Scientist: The target is an FeS cluster biogenesis domain-containing protein: MQIHFDEGATEKIQPHLGDDKKLLLTFEDGVGPYSQHAMIHMQVQFSLNVVKASDPATDYDTEIDSNLGPILIKGYSQEDLNAHMNVHFNKTLNTLVLSGDGGDIDTNMGFIDFTEANGVRNNPAR

The starting binder is: SEEEEILRKLSEDARRRARIIFHLIRRYRAKKEGGEDDYEQLFFILFFIFEFFEKYGGKDAEKAAEYMLRMLQ

Folding the sequences together gives this model.
Amino acid sequence: MQIHFDEGATEKIQPHLGDDKKLLLTFEDGVGPYSQHAMIHMQVQFSLNVVKASDPATDYDTEIDSNLGPILIKGYSQEDLNAHMNVHFNKTLNTLVLSGDGGDIDTNMGFIDFTEANGVRNNPAR
Amino acid sequence: SEEEEILRKLSEDARRRARIIFHLIRRYRAKKEGGEDDYEQLFFILFFIFEFFEKYGGKDAEKAAEYMLRMLQ
């Protein structure tokens, strides 16, 4: 299972990365410290998160490959993911889009860098 | 197992949804048995079961939803 970040998505995300950090793909089900809300309906929603390498990730028990390095996921969320995925930045809407083998997975994927002092406050909505 | 039999009878889409809900129930139960009551997560699990029942309907989905509720008790 792998994700490819296109040039636009890379430009948005790569400045937040570092050797002391890890990249998470969070299924928005209310589980764990980085899920910003539980789904109100059974719609598929994800968020991309940057956390410190030392920060807890107990529920993120599966690693997937990407061109930006390893990404930790909640393993059971693979039911909503694909073997080959892409993240692209939609410049018109100013949104990240997660897509896979069957089409779009989340057309308005969140991005939160929790290593910033007010990271939670800086991620307004999905 | 009963879980495997239930999953086998579901459509592919319903099966993927059920596997997620089963995992959430098991996680909730394990934490509750360890002394952590997460009432917000319980509420969301109950809501996910209700939505599962509404979305898929039919005998097999009803049996799956009933099993999910038994797993929660």

Colleague: All structures here are computed, and each mutation's effect is inferred from how a model scores the interface, not measured.

Scientist: What does the first step, I20K/L24M, do to the binder?

Colleague: Computed binding goes down sharply, and no reliable pose emerges. In the binder's second helix, Ile20 rests against target Phe27, Tyr76 and Glu79, and Leu24 against that same tyrosine. A charge probably suits this aromatic patch badly, though either mutation could be responsible.

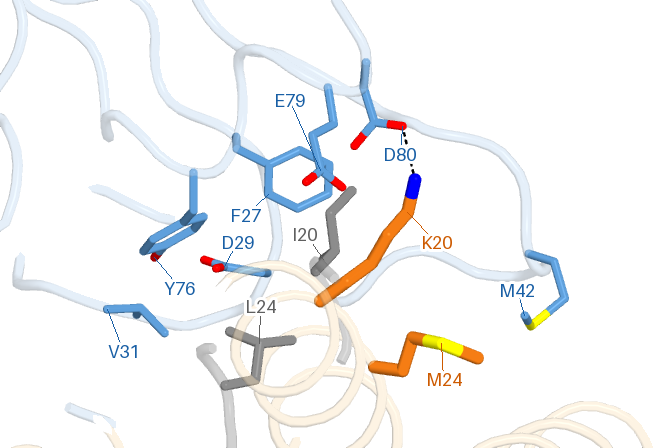
I20K/L24M near target Phe27, Tyr76 and Glu79, with old side chains gray, new ones orange and target residues blue. Each close-up shows one of several predicted models, with close polar atoms joined by dashes; the text follows the consensus of the predictions, so the two can differ.

Scientist: What about R19Y/R27K?

Colleague: It is a far poorer predicted binder, with no dependable placement. Binder Arg19 forms a salt bridge with target Glu79, while binder Arg27 pairs with target Asp59 and leans on Val31. Tyrosine drops a charge and lysine shortens the reach, and either might matter.

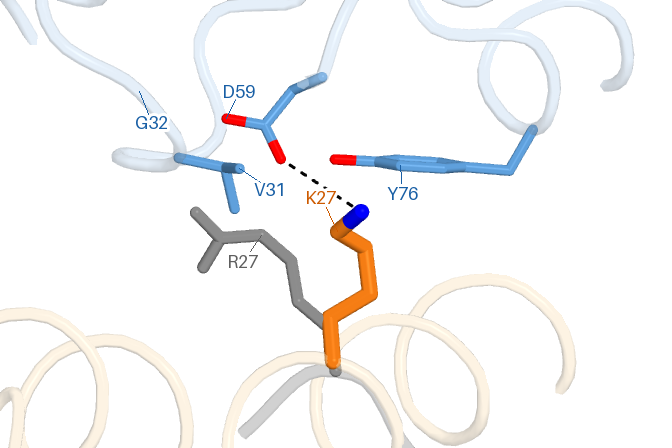
R27K with target Val31, Gly32, Asp59 and Tyr76.

Scientist: And R19K/F44T?

Colleague: This outperforms the start in silico and becomes the parent sequence. Binder Lys19 still touches target Glu79, without the salt bridge. In the third helix, Phe44 lay against target Ala38, whereas Thr44 meets target Asp29 and hydrogen-bonds to His37. Binder Ile20, Leu24 and Glu40 gain contacts with target Asp80, Asp29 and His37 respectively, while binder Arg17 and Glu51 leave target Met42. A small hydroxyl side chain plausibly suits these polar loops, but the two mutations share the credit.

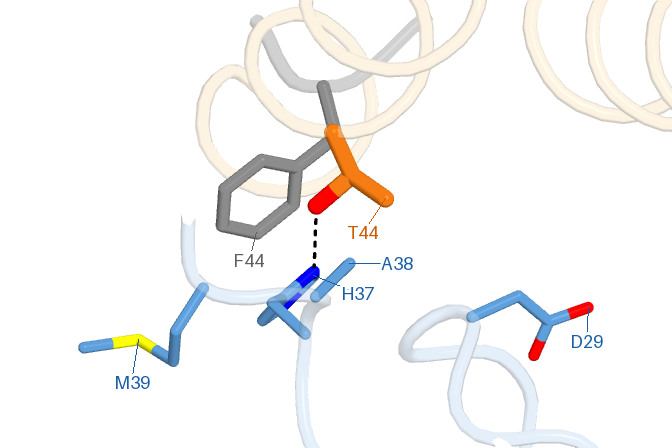
F44T with target Asp29, His37, Ala38 and Met39.

Scientist: How does R17Y/I20V compare with that parent sequence?

Colleague: It is greatly inferior by the score, and its pose is uncertain. Tyrosine cannot reproduce binder Arg17's salt bridge to target Asp80. Valine, one carbon smaller than Ile20, may also underfill the space beside target Phe27 and Tyr76.

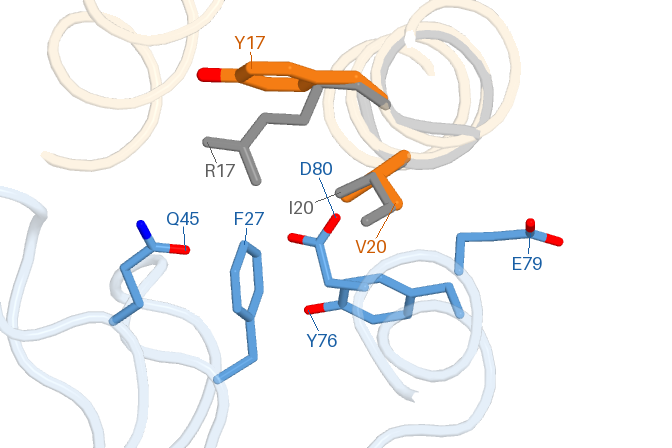
R17Y/I20V laid onto the earlier pose, with target Phe27, Tyr76, Glu79 and Asp80.

Scientist: Next is L24Q/R27V/F48W.

Colleague: That underperforms badly in silico, giving no credible complex. Binder Leu24, against target Asp29 and Tyr76, turns polar, and Arg27 loses the charge that pairs with target Asp59. Binder Phe48, lying on target Phe27, Asp29 and Ala38, grows a larger ring that may not fit. The three effects cannot be separated.

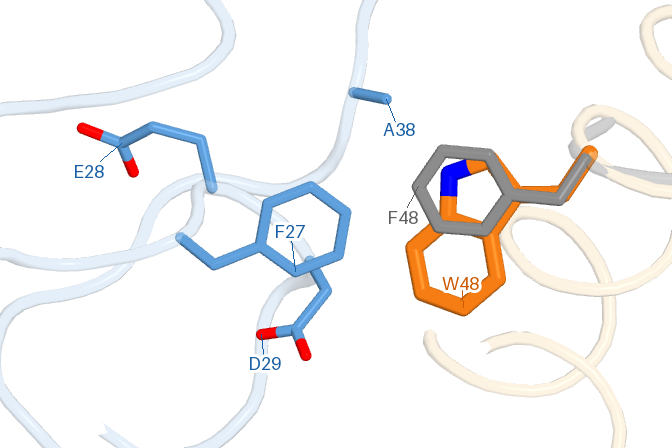
F48W laid onto the earlier pose, with target Phe27, Asp29 and Ala38.

Scientist: What happens with R27Y alone?

Colleague: Computed binding falls a long way. The binder's tyrosine keeps the contact with target Val31 and adds a hydrogen bond to the backbone of target Gly32, but the salt bridge to Asp59 goes. A long, flexible, positive side chain seems to suit this acidic region better than a ring.

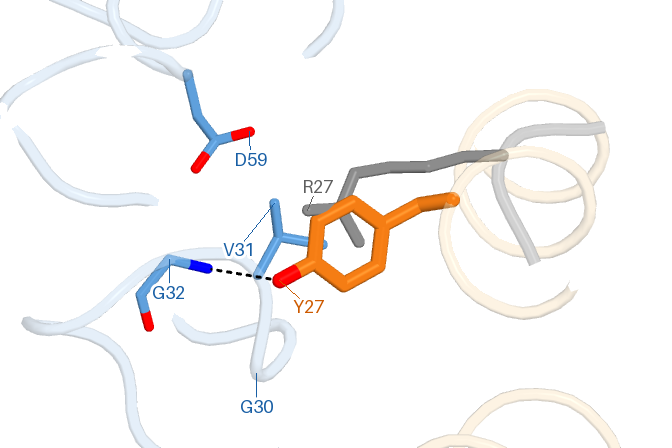
R27Y with target Gly30, Val31, Gly32 and Asp59.

Scientist: And D13K, in the second helix?

Colleague: It is a better predicted binder and is carried forward as the parent sequence. Neither residue touches the target consistently, so contacts don't explain the gain. Replacing a negative charge with a positive one may help near an acidic target.

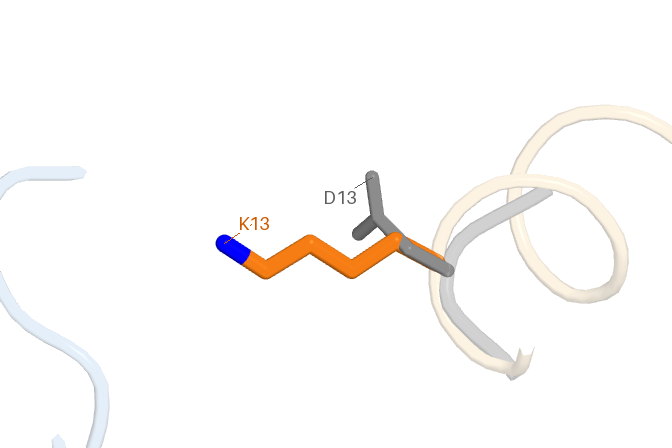
D13K, with no target residue close enough to draw.

Scientist: What comes of E12D/E51D/E54R?

Colleague: Computed binding goes up, making this the new parent sequence. None of the three old residues has a lasting target contact, and of the new ones only binder Asp51 grazes target Val44. Elsewhere, binder Arg17 settles against target Val44 and Asp80, and binder Phe47 against target Gln43. Binder Arg27 loses its bridge to target Asp59, so that bridge appears dispensable. The gain may reflect subtly different seating, and no single mutation can claim it.

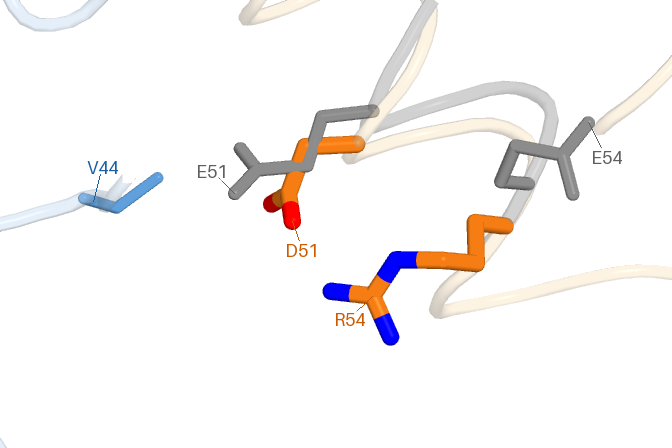
E51D and E54R with target Val44.

Scientist: How does D37E/F43K/F48L fare?

Colleague: It is far inferior by the score, with no trustworthy pose. Binder Asp37 lies in a loop without stable target contact. The likelier costs are the binder's two rings: Phe43 covers target Met39, and Phe48 sits among target Phe27, Asp29, Ala38 and Val44.

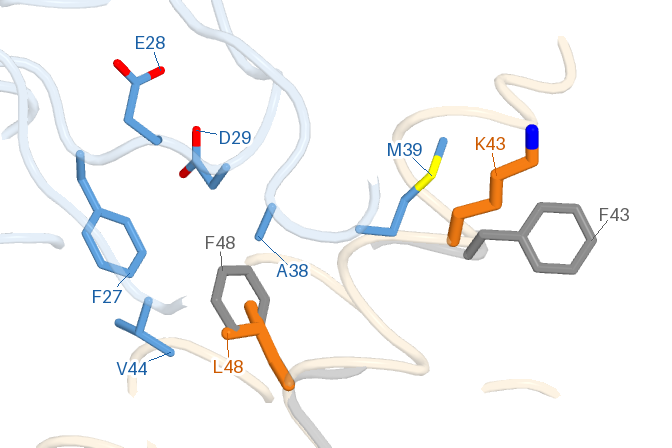
F43K and F48L laid onto the earlier pose, with target Phe27, Asp29, Ala38, Met39 and Val44.

Scientist: And F48L by itself?

Colleague: It is a much poorer predicted binder, again without a settled pose. Leucine is hydrophobic but lacks the broad, flat face that binder Phe48 offers target Phe27 and the surrounding residues. Shape probably matters here, which would also fit the result with tryptophan.

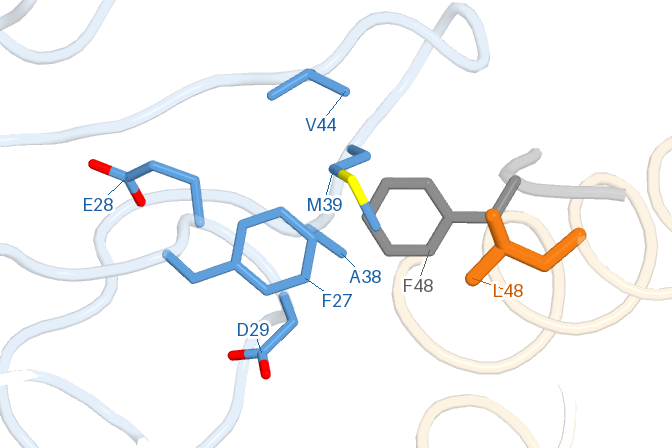
F48L with target Phe27, Asp29, Ala38 and Val44.

Scientist: What about E40I/F43K?

Colleague: The pair heavily underperforms the parent sequence in silico. Binder Glu40 touches target His37 and makes a backbone hydrogen bond with it. Ile40 does neither, and Lys43 leaves target Met39. In the binder's second helix, Arg16 loses hydrogen bonds to the backbone of target Glu79 and Leu81, and Arg17 loses packing on target Asp80. The disturbance thus seems to spread, even though binder Arg27 regains its bridge to target Asp59.

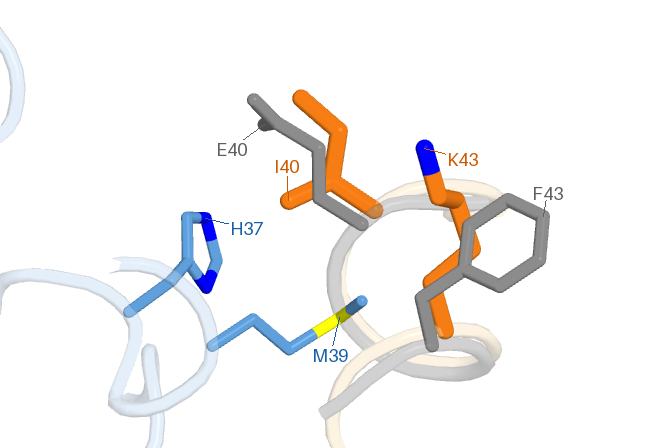
E40I/F43K with target His37 and Met39.

Scientist: What does Q41S/F48L give?

Colleague: A steep drop in computed binding, and an unresolved pose. Binder Gln41 hydrogen-bonds to the backbone of target Asp29 and rests on His37, a reach serine may lack. Since F48L alone causes a large loss, this says little about Q41S.

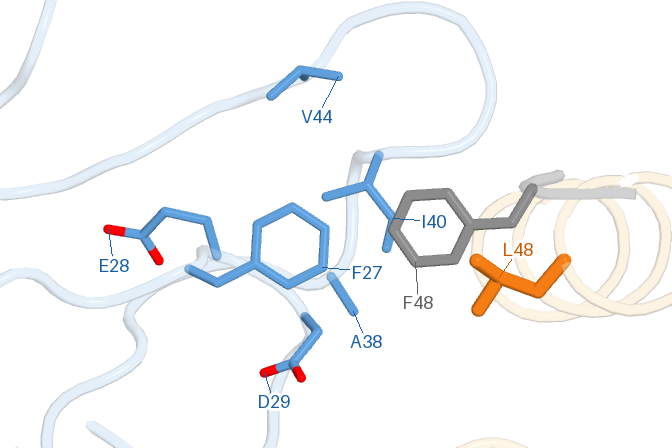
F48L with target Phe27, Asp29, Ala38 and Val44.

Scientist: And I20K on its own?

Colleague: By the score it is much inferior, and the binder finds no convincing position. Although target Glu79 and Asp80 border binder Ile20, a positive charge is no substitute. The site apparently needs compact, nonpolar bulk against target Phe27 and Tyr76.

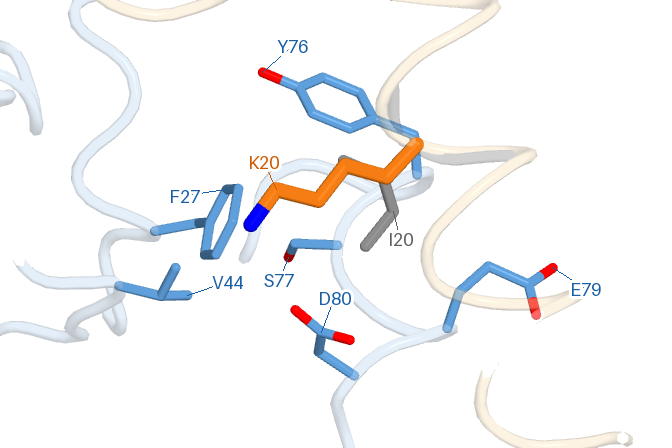
I20K laid onto the earlier pose, with target Phe27, Tyr76, Glu79 and Asp80.

Scientist: Then K19H/L24M/T44Q?

Colleague: That makes a far poorer predicted binder, with no firm pose. It alters binder Lys19 beside target Glu79, Leu24 beside target Asp29 and Tyr76, and Thr44 beside target Asp29 and His37. Glutamine may be too long to keep threonine's hydrogen bond to that histidine, but the other mutations could contribute.

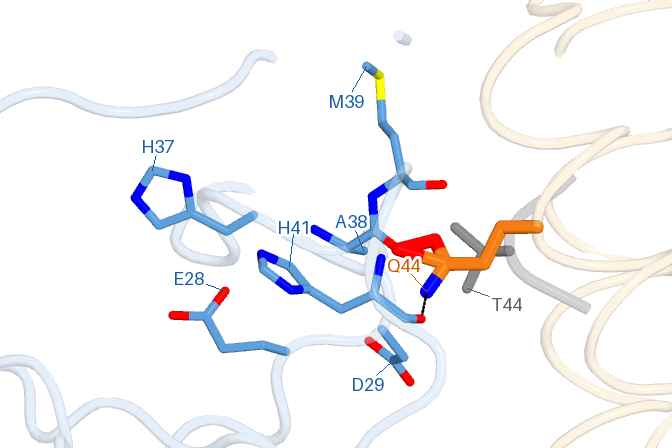
T44Q with target Asp29, His37, Ala38 and Met39.

Scientist: How about K19N/I20Y/F43I?

Colleague: It underperforms by a wide margin in silico. The pose shifts, with binder Tyr20 still on target Phe27 and Tyr76 and now hydrogen-bonded to Asp29, but away from Glu79 and Asp80. Binder Asn19 and Ile43 lose hold of target Glu79 and Met39 respectively. Binder Arg16 also gives up hydrogen bonds to the target backbone, and binder Arg17 leaves target Val44. The bulky tyrosine may displace the helix, though it isn't tested alone.

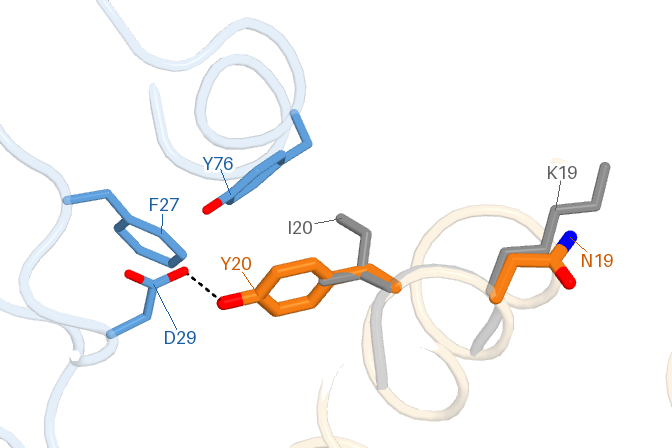
I20Y and K19N with target Phe27, Asp29 and Tyr76, the old binder laid onto the new pose.

Scientist: And R27L/T44Q?

Colleague: Computed binding goes down markedly, leaving the pose in doubt. Leucine could in principle replace binder Arg27's packing on target Val31, but it removes a positive charge. Glutamine again puts binder Thr44's hydrogen bond to target His37 at risk. Either could explain the loss.

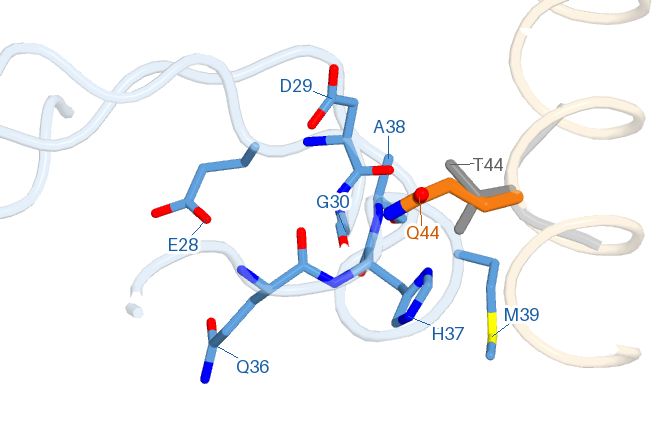
T44Q laid onto the earlier pose, with target Asp29, His37 and Ala38.

Scientist: What does F43K do alone?

Colleague: It is a poorer predicted binder, though less severely than with E40I. Lysine gives up the ring's contact with target Met39, suggesting that the methionine needs a broad nonpolar partner. Binder Glu40 loses its backbone hydrogen bond to target His37, and binder Gln41 no longer rests on that residue. Binder Arg27's bridge to target Asp59 returns without making up the difference.

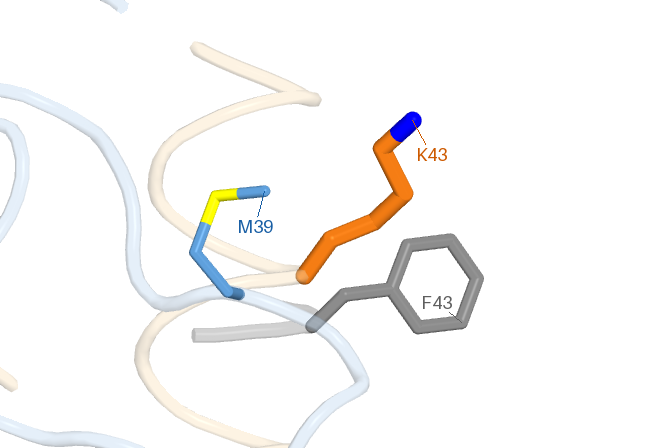
F43K with target Met39.

Scientist: And D60E?

Colleague: Computed binding is essentially unchanged, so the parent sequence stays. This position in the binder's fourth helix keeps its charge and has no persistent target contact with either residue.

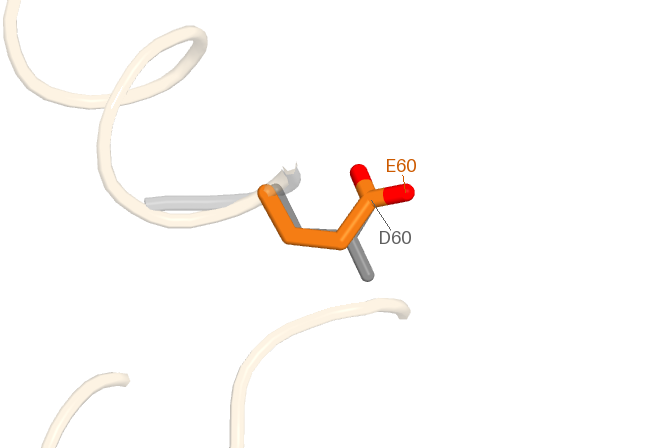
D60E, with no target residue close enough to draw.

Scientist: Which design is best overall?

Colleague: The one carrying E12D/D13K/R19K/F44T/E51D/E54R. It is a far better predicted binder than the start, with a confidently modelled interface: SEEEEILRKLSDKARRRAKIIFHLIRRYRAKKEGGEDDYEQLFTILFFIFDFFRKYGGKDAEKAAEYMLRMLQ

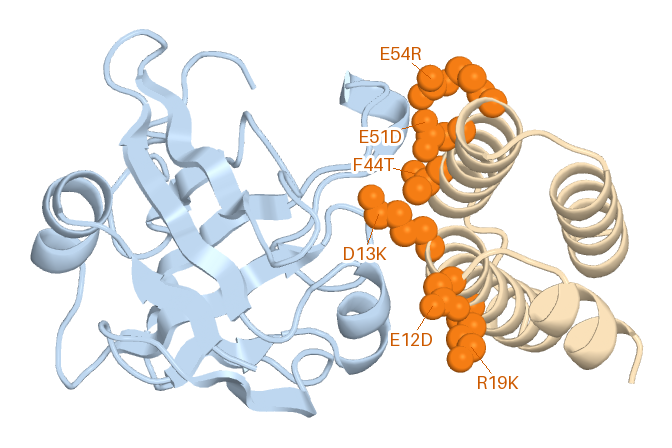
The final complex, with the target pale blue, the binder pale orange and side chains that differ from the start as orange spheres.

Scientist: So what does this target want from a binder?

Colleague: The predictions favor a closely fitted nonpolar core across two helices. Binder Ile20 and Leu24 cover target Tyr76, with Ile20 also on Phe27. Binder Phe48 meets target Phe27, Ala38 and Val44, binder Phe43 covers target Met39, and binder Phe47 lies along target Ala38, Met42 and Gln43. Single mutations support Ile20, Phe43 and Phe48 most directly.

Around that core, they favor positive side chains facing the acidic surface: binder Arg16 and Lys19 at target Glu79, binder Arg17 at target Asp80, and lysine over aspartate at binder position 13. Binder Arg27 is preferred to tyrosine beside target Val31, although its salt bridge comes and goes. The target's Asp29 and His37 are served by polar binder residues Glu40, Gln41 and a small Thr44, on evidence from combined mutations only.

The predictions discourage lysine at binder positions 20 and 43, and leucine at 48. Every variant that alters position 20, 24, 27 or 48 fares far worse, often alongside other mutations, so changes at the edge of the interface look like the safer place to seek gains.